An antibody Fv against a Gimesia zinc-finger domain

The surface our antibody covers is mostly loop: a cysteine-bearing stretch with an exposed arginine, an acidic turn beside it, and a few hydrophobic side chains around them. It belongs to a transcription factor zinc-finger domain-containing protein from Gimesia.

Here is the target: MFYYIEELCPICRTGLIGFRMCSDNKTIALLCDECGSVWLNFEEISVESALFPESPEYYVEQLQSSLALSTGAKWATKDEIDTAGFTNLIAGESDSISD

And here is the starting Fv: VH: EVQLVESGGGLVQPGGSLRLSCAASGFTYSYGWMHWVRQAPGKGLEWVASISLGSGDTSYADSVKGRFTISADTSKNTAYLQMNSLRAEDTAVYYCARDIDTLAKYLKKGNLPTYWGQGTLVTVSS VL: DIQMTQSPSSLSASVGDRVTITCRASQSIIRGVAWYQQKPGKAPKLLIYSDRYLESGVPSRFSGSRSGTDFTLTISSLQPEDFATYYCQQLESDPWTFGQGTKVEIK

The predicted pose of the binder on its target:
């Protein structure tokens, strides 16, 4: 299941912004499912605050962690989102978007 | 400021070939997707093909698979549509279009043709 | 493949009228639709993306909404420059299908 926030991706204008469990299996970042843009501040989703980690690992220096599936990162489960305290930011869900 | 200019349209016999060009200018980044969308006389819009400028990934409508090839030369800011084995039903105005100018190099899907050229007419007739 | 069924095929309206155009998707979609305006002999122009977001420079009399698989473009007070053909396009998956168009004519 893919969970996403209400804000539309400002970079590609059609992407859904999901909760990404990073490769450290601890940190949740926001990740556009279409263009790979990343946000660390869940209160500021803008073109200016976006990060653009490079393939193939999608490493984010500020997190010391990677966002690619090959590094162990994945879309966060409902339980992981709830545990991190972000339940109220979930605007919707999809079973058709996968890694 | 942003401009897309198509060229290469004309009259061609069935079974013939034609190459369309789309020259782009005024974009800040060389990423995103380029599209070809066609419109038969008096008819609606039909998506034909797309190419990612970042990854080179391509996608085609079933009606043109195996006959049409989309390509791009990013050093010239130009996309191309090679059309082979042309049929009467390929007669249309062919528009090129481009998604938003974006920093994201690896846009997975080009789903939103935002900027459009003026179109070039292709007529397939004996 | 996702088919977009657009209605009506055409309509006649007067300046100042409220105009509503509907697209129905053949299956549930999440990313929604875009709406384009096309005048005779011209390229389509993007009006609305992702159901309800207005493209830059598009007048606020244009709006979009969704209910289930039904997507609606509304022109709150029709202006002379709005006589055109309107298309929806689904944003979910390739092939990137369009509705068949709605021609808005002056009464």
């Amino acid at each position: 299941m893919f969970y996403y926030i209400e804000e539309l991706c400002p970079i590609c204008r059609t992407g859904l912004i999901g909760f990404r469990m990073c490769s450290d299996n601890k940190t949740i970042a926001l990740l556009c499912d279409e263009c790979g843009s990343v946000w660390l501040n869940f209160e500021e989703i803008s073109v200016e605050s976006a990060l653009f980690p490079e393939s193939p690992e999608y490493y984010v220096e500020q997190l010391q962690s990677s966002l690619a599936l090959s590094t162990g990162a994945k879309w966060a489960t409902k339980d992981e989102i709830d545990t991190a305290g972000f339940t109220n930011l979930i605007a919707g869900e999809s079973d058709s978007i996968s890694d | 400021e942003v401009q897309l200019v198509e060229s290469g349209g004309g009259l061609v016999q069935p079974g013939g070939s034609l190459r369309l060009s789309c020259a782009a200018s005024g974009f800040t980044y060389s990423y995103g997707w380029m599209h070809w969308v066609r419109q038969a006389p008096g008819k609606g819009l039909e998506w034909v093909a797309s190419i990612s400028l970042g990854s080179g990934d391509t996608s085609y409508a079933d009606s043109v698979k195996g006959r049409f090839t989309i390509s791009a030369d990013t050093s010239k800011n130009t996309a191309y549509l090679q059309m082979n084995s042309l049929r009467a039903e390929d007669t249309a105005v062919y528009y090129c279009a481009r998604d938003i100018d974006t920093l994201a190099k690896y846009l997975k899907k080009g789903n939103l043709p935002t900027y459009w050229g003026q179109g070039t007419l292709v007529t397939v007739s004996s | 493949d996702i088919q977009m069924t657009q209605s009506p095929s055409s309509l006649s309206a007067s300046v100042g009228d409220r105009v509503t155009i509907t697209c129905r998707a053949s299956q549930s979609i999440i990313r929604g639709v875009a709406w384009y305006q096309q005048k005779p002999g011209k390229a389509p122009k993007l009006l609305i993306y992702s159901d309800r977001y207005l493209e830059s420079g598009v007048p606020s009399r244009f709006s979009g909404s969704r209910s289930g698989t039904d997507f609606t473009l509304t022109i709150s007070s029709l202006q002379p420059e709005d006589f055109a053909t309107y298309y929806c396009q689904q944003l979910e998956s390739d092939p990137w299908t369009f509705g068949q168009g709605t021609k808005v004519e002056i009464k």

Every structure is predicted, and every verdict on binding is inferred from those structures, with nothing measured. Numbering runs sequentially along each chain. Antibody residues are marked heavy or light, and unmarked residues are the target's. Each candidate is made from, and compared with, the best design so far, which we call the template.

We begin with light R31K in CDR-L1, where the arginine forms salt bridges with D33 and E34 and hydrogen-bonds to the T14 backbone. With this mutation, predicted affinity for the target rises, and the candidate becomes the template. Lysine keeps the salt bridges and rests against L16, though the T14 bond goes, as does a backbone bond from heavy K109 to E34. Its slimmer tip may fit better beside the acidic turn.

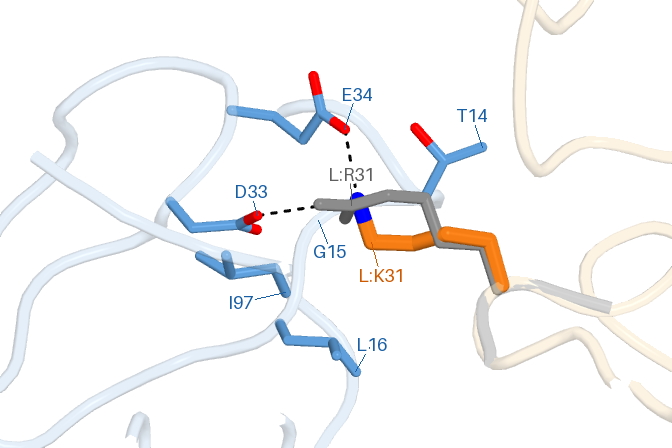
Light R31K near T14, L16, D33 and E34, with the old side chain gray, the new one orange and target residues blue. Each close-up shows one of several predicted models, with close polar atoms joined by dashes; only those that persist from model to model count as bonds in the text.

Next comes heavy T102V in CDR-H3, where the threonine only grazes I11. After this mutation, the modelled antibody holds the target more loosely than the template does. Valine meets C12 and heavy K109 regains its bond, but heavy L107 leaves E34 and C35, and heavy K108 releases the D33 backbone. Swapping a hydroxyl for a methyl seems to shift the loop.

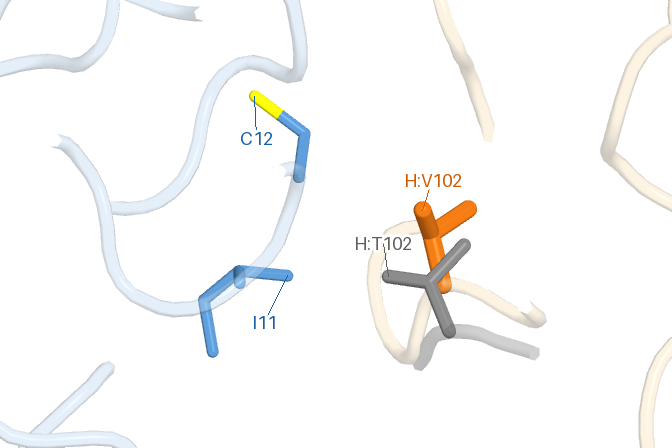
Heavy T102V beside I11 and C12.

Let's talk about heavy I100P with light I30V. The heavy isoleucine lies against R13, and the light one against L16 and S94. The pair greatly helps predicted binding and enters the template. Proline still touches R13, while valine only skims its neighbours. Further along CDR-H3, heavy Y106 takes over from heavy L107 against C12 and E34, and makes a backbone hydrogen bond with C35. Proline may favor this loop shape, but we cannot divide the credit.

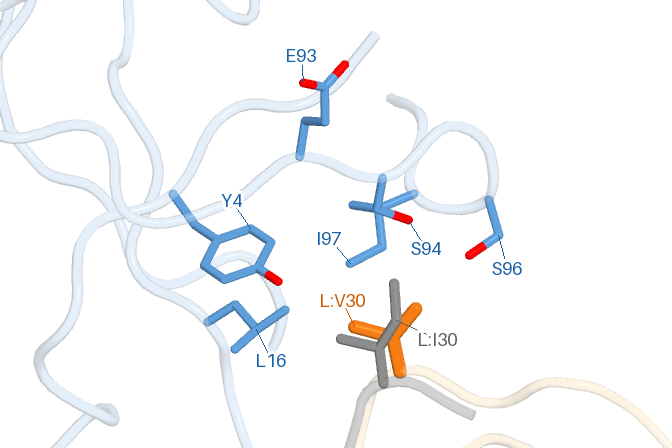
Light I30V near L16, S94, S96 and I97.

In CDR-L2, the serine replaced by light S50Y touches L8 and hydrogen-bonds to the R13 backbone. Should this mutation be made, recognition is expected to deteriorate sharply. No reliable binding arrangement emerges. Tyrosine probably cannot reproduce serine's short-range bond.

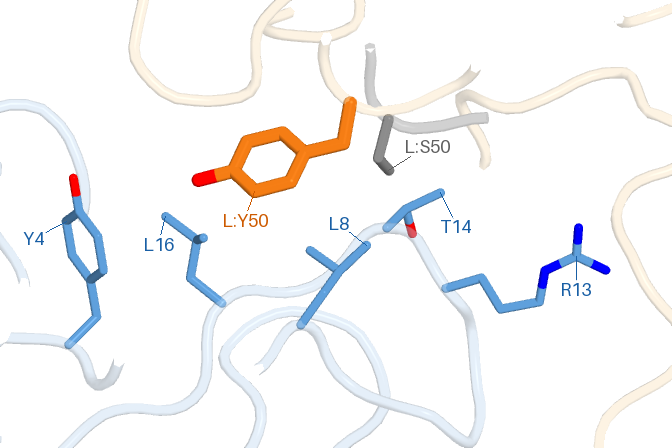
Light S50Y near L8, R13, T14 and L16.

Another candidate changes the same serine, combining light S50Q with heavy K109N, whose lysine brushes E34. Their computed effect on binding: probable impairment, and a large one. Glutamine bonds to the backbone of T14 instead of R13, and asparagine's backbone bonds to E34. Meanwhile heavy A104 leaves F52, heavy Y106 leaves C12, and heavy K105 loses a salt bridge with E54. The new bonds apparently cannot compensate, whichever mutation is responsible.

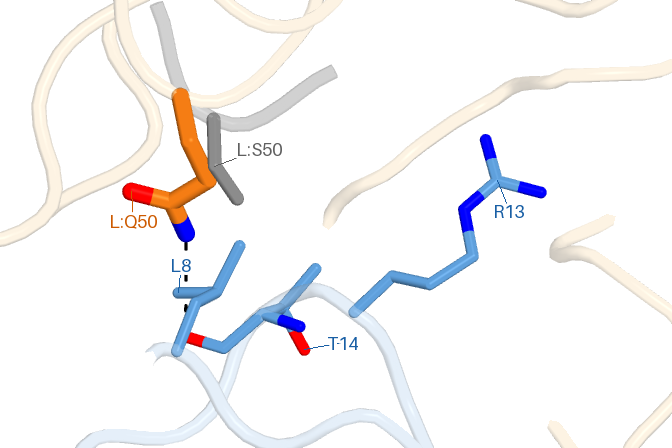
Light S50Q with L8, R13 and T14.

Now take heavy L103M and light Y53D, where the leucine leans on F52 and the tyrosine on L8. With both, predicted affinity falls steeply. The complex cannot be modelled with confidence. Putting a charge beside hydrophobic L8 is a plausible cause, though methionine may contribute.

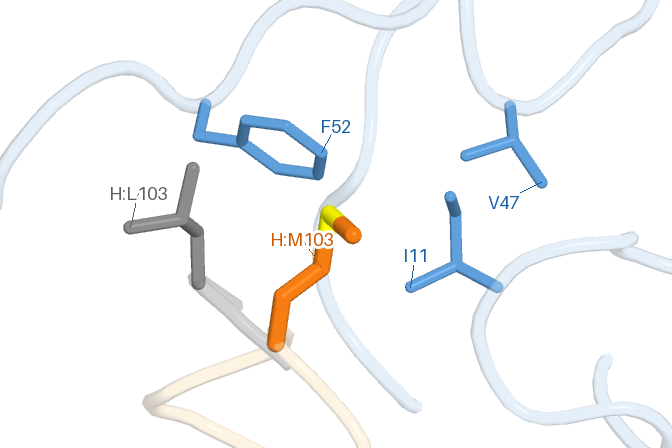
Heavy L103M near I11, V47 and F52.

Light V30I and light K31R restore the original CDR-L1, replacing the valine that skims L16 and the lysine paired with D33 and E34. After these mutations, the predicted hold is far looser than the template's. Isoleucine makes only faint contact and arginine keeps the salt bridges, but heavy Y106 parts from C12, E34 and C35. The heavy proline alone evidently does not secure that arrangement.

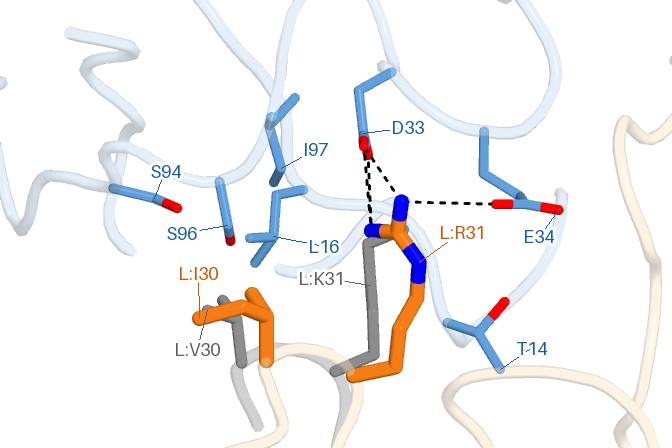
Light K31R and light V30I near L16, D33, E34 and S94.

Consider heavy L103E together with light K31R, changing the leucine on F52 and the lysine at the acidic turn. They hurt predicted binding badly. Glutamate still touches F52, arginine keeps the salt bridges, and heavy T102 settles against I11. A carboxylate is a poor partner for an aromatic face, but the contacts themselves do not explain the drop.

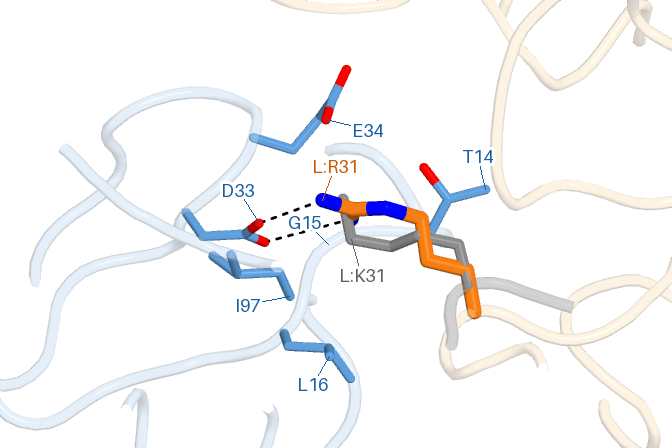
Light K31R beside T14, D33 and E34.

Heavy L103R changes only the leucine on F52. Should we make it, modelled recognition will deteriorate. Arginine still reaches the ring, so the likely cost lies in placing a charged, flexible side chain where a compact hydrocarbon sat.

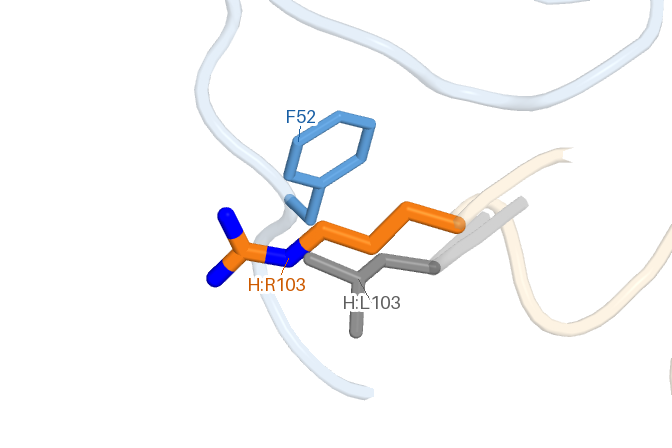
Heavy L103R against F52.

Heavy L112V shortens a leucine lying across R13 and T14, while light S50V replaces the serine bonded to the R13 backbone. The forecast for binding: probable severe impairment. The heavy valine reaches only T14, and the light valine touches L8 and T14 but has no hydroxyl to offer. Heavy A104 and heavy Y106 also lose contacts. Loosening the hold on R13 from both chains may be the reason.

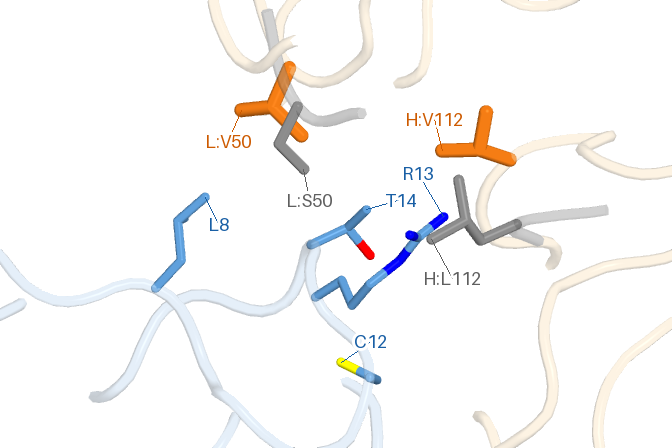
Light S50V and heavy L112V around L8, C12, R13 and T14.

We turn to light Y49E and light E55D. The framework tyrosine covers L8 and R13, and the CDR-L2 glutamate forms a salt bridge with R13. With these mutations, computed affinity drops a long way, and no trustworthy complex appears. Acid near arginine sounds attractive, but the aromatic surface is gone and aspartate may be too short for the bridge.

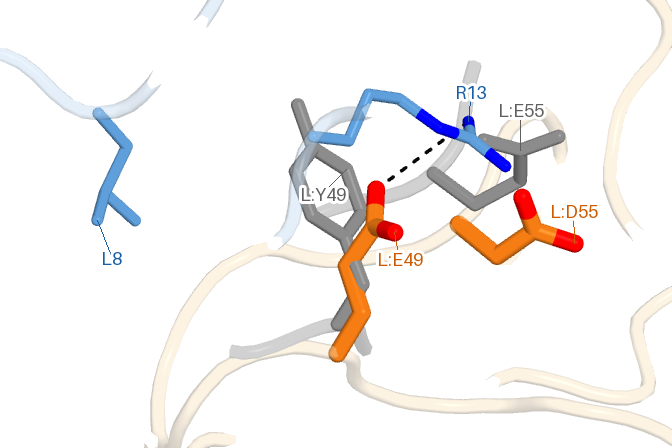
Light Y49E and light E55D near L8 and R13.

Here is light K31R by itself, replacing the lysine that pairs with D33 and E34. Afterwards, the modelled antibody holds on much more loosely than the template. Arginine keeps the salt bridges and presses against E34, but heavy Y106 leaves C12 and E34, and heavy A104 leaves F52. Charge is evidently not enough, and the broader tip may disturb CDR-H3 nearby. This mutation could also account for the setbacks in the paired candidates that carried it, so their other mutations remain unjudged.

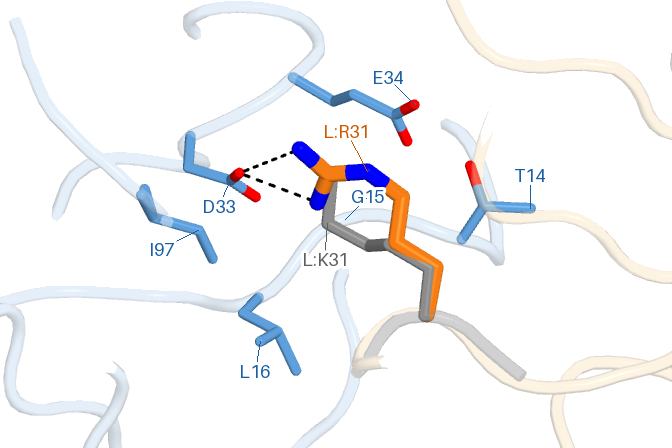
Light K31R near T14, L16, D33 and E34.

Let's look at heavy P100D with heavy Y106W. The proline touches R13, and the tyrosine nestles against C12, E34 and C35. The pair does great harm to predicted binding, leaving the antibody's placement uncertain. Aspartate may relax the loop, or tryptophan may crowd the cysteines; we cannot tell which.

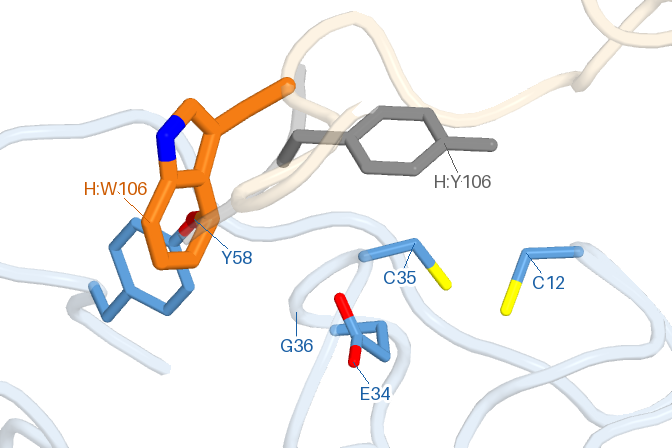
Heavy Y106W near C12, E34, C35 and Y58.

Light K31N and light E55W replace the lysine bridging to D33 and E34 and the glutamate bridging to R13. Should both be made, recognition is predicted to deteriorate markedly. There is no dependable structure to inspect, but neutral side chains cannot form salt bridges, which is a likely explanation.

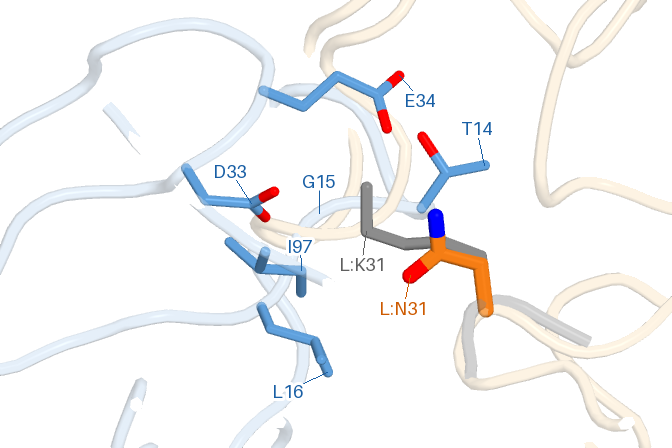
Light K31N, laid onto the template's pose, near D33 and E34.

Heavy L112N and light S50F again change the leucine over R13 and T14 and the serine bonded to R13. Their modelled effect on binding: probable impairment. Asparagine makes only glancing contacts, while phenylalanine lies against L8 and L16 without the hydrogen bond. Heavy A104 and heavy Y106 lose contacts too. Since a ring can be accommodated here, the missing bond fits the serine replacements better than bulk alone does.

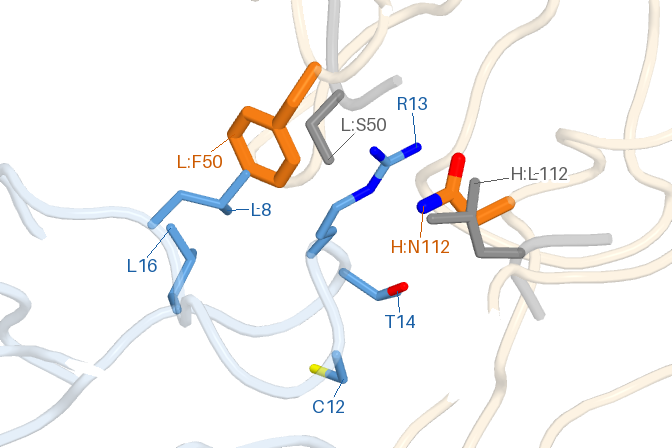
Light S50F and heavy L112N near L8, R13, T14 and L16.

The best design overall carries heavy I100P, light I30V and light R31K. It has a confidently modelled interface and is predicted to bind far better than the starting Fv.

Its sequence is: VH: EVQLVESGGGLVQPGGSLRLSCAASGFTYSYGWMHWVRQAPGKGLEWVASISLGSGDTSYADSVKGRFTISADTSKNTAYLQMNSLRAEDTAVYYCARDPDTLAKYLKKGNLPTYWGQGTLVTVSS VL: DIQMTQSPSSLSASVGDRVTITCRASQSIVKGVAWYQQKPGKAPKLLIYSDRYLESGVPSRFSGSRSGTDFTLTISSLQPEDFATYYCQQLESDPWTFGQGTKVEIK

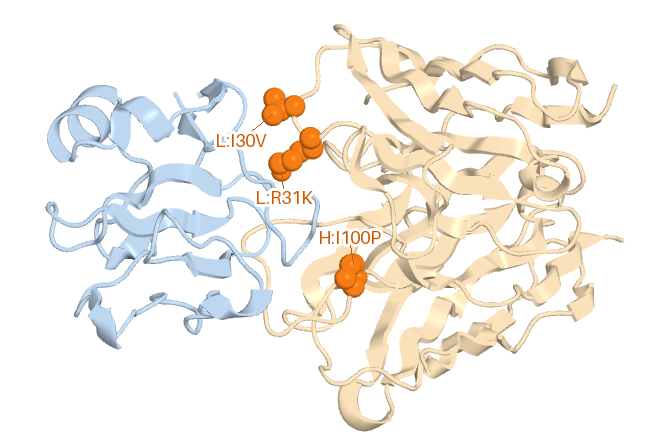
The final complex, with the target pale blue, the antibody pale orange and side chains that differ from the start as orange spheres.

So what does this target want? Around R13 and L8, the predictions favor an enclosure: glutamate at light 55 for the charge, serine at light 50 for the backbone, tyrosines at light 49 and 53, and leucine at heavy 112. At the acidic D33 and E34, they favor lysine at light 31, with heavy K108 alongside. In CDR-H3, they favor heavy Y106 against the cysteines, backbone bonds from heavy 106 through 108 to E34 and C35, heavy L103 and heavy A104 against F52, and heavy K105 paired with E54. Proline at heavy 100 and valine at light 30 are supported as a pair.

The predictions argue against arginine at light 31 or heavy 103, valine at heavy 102, and replacing the serine at light 50. Less certainly, since those mutations came in pairs, they discourage removing the salt bridges or trading the light-chain tyrosines for acids.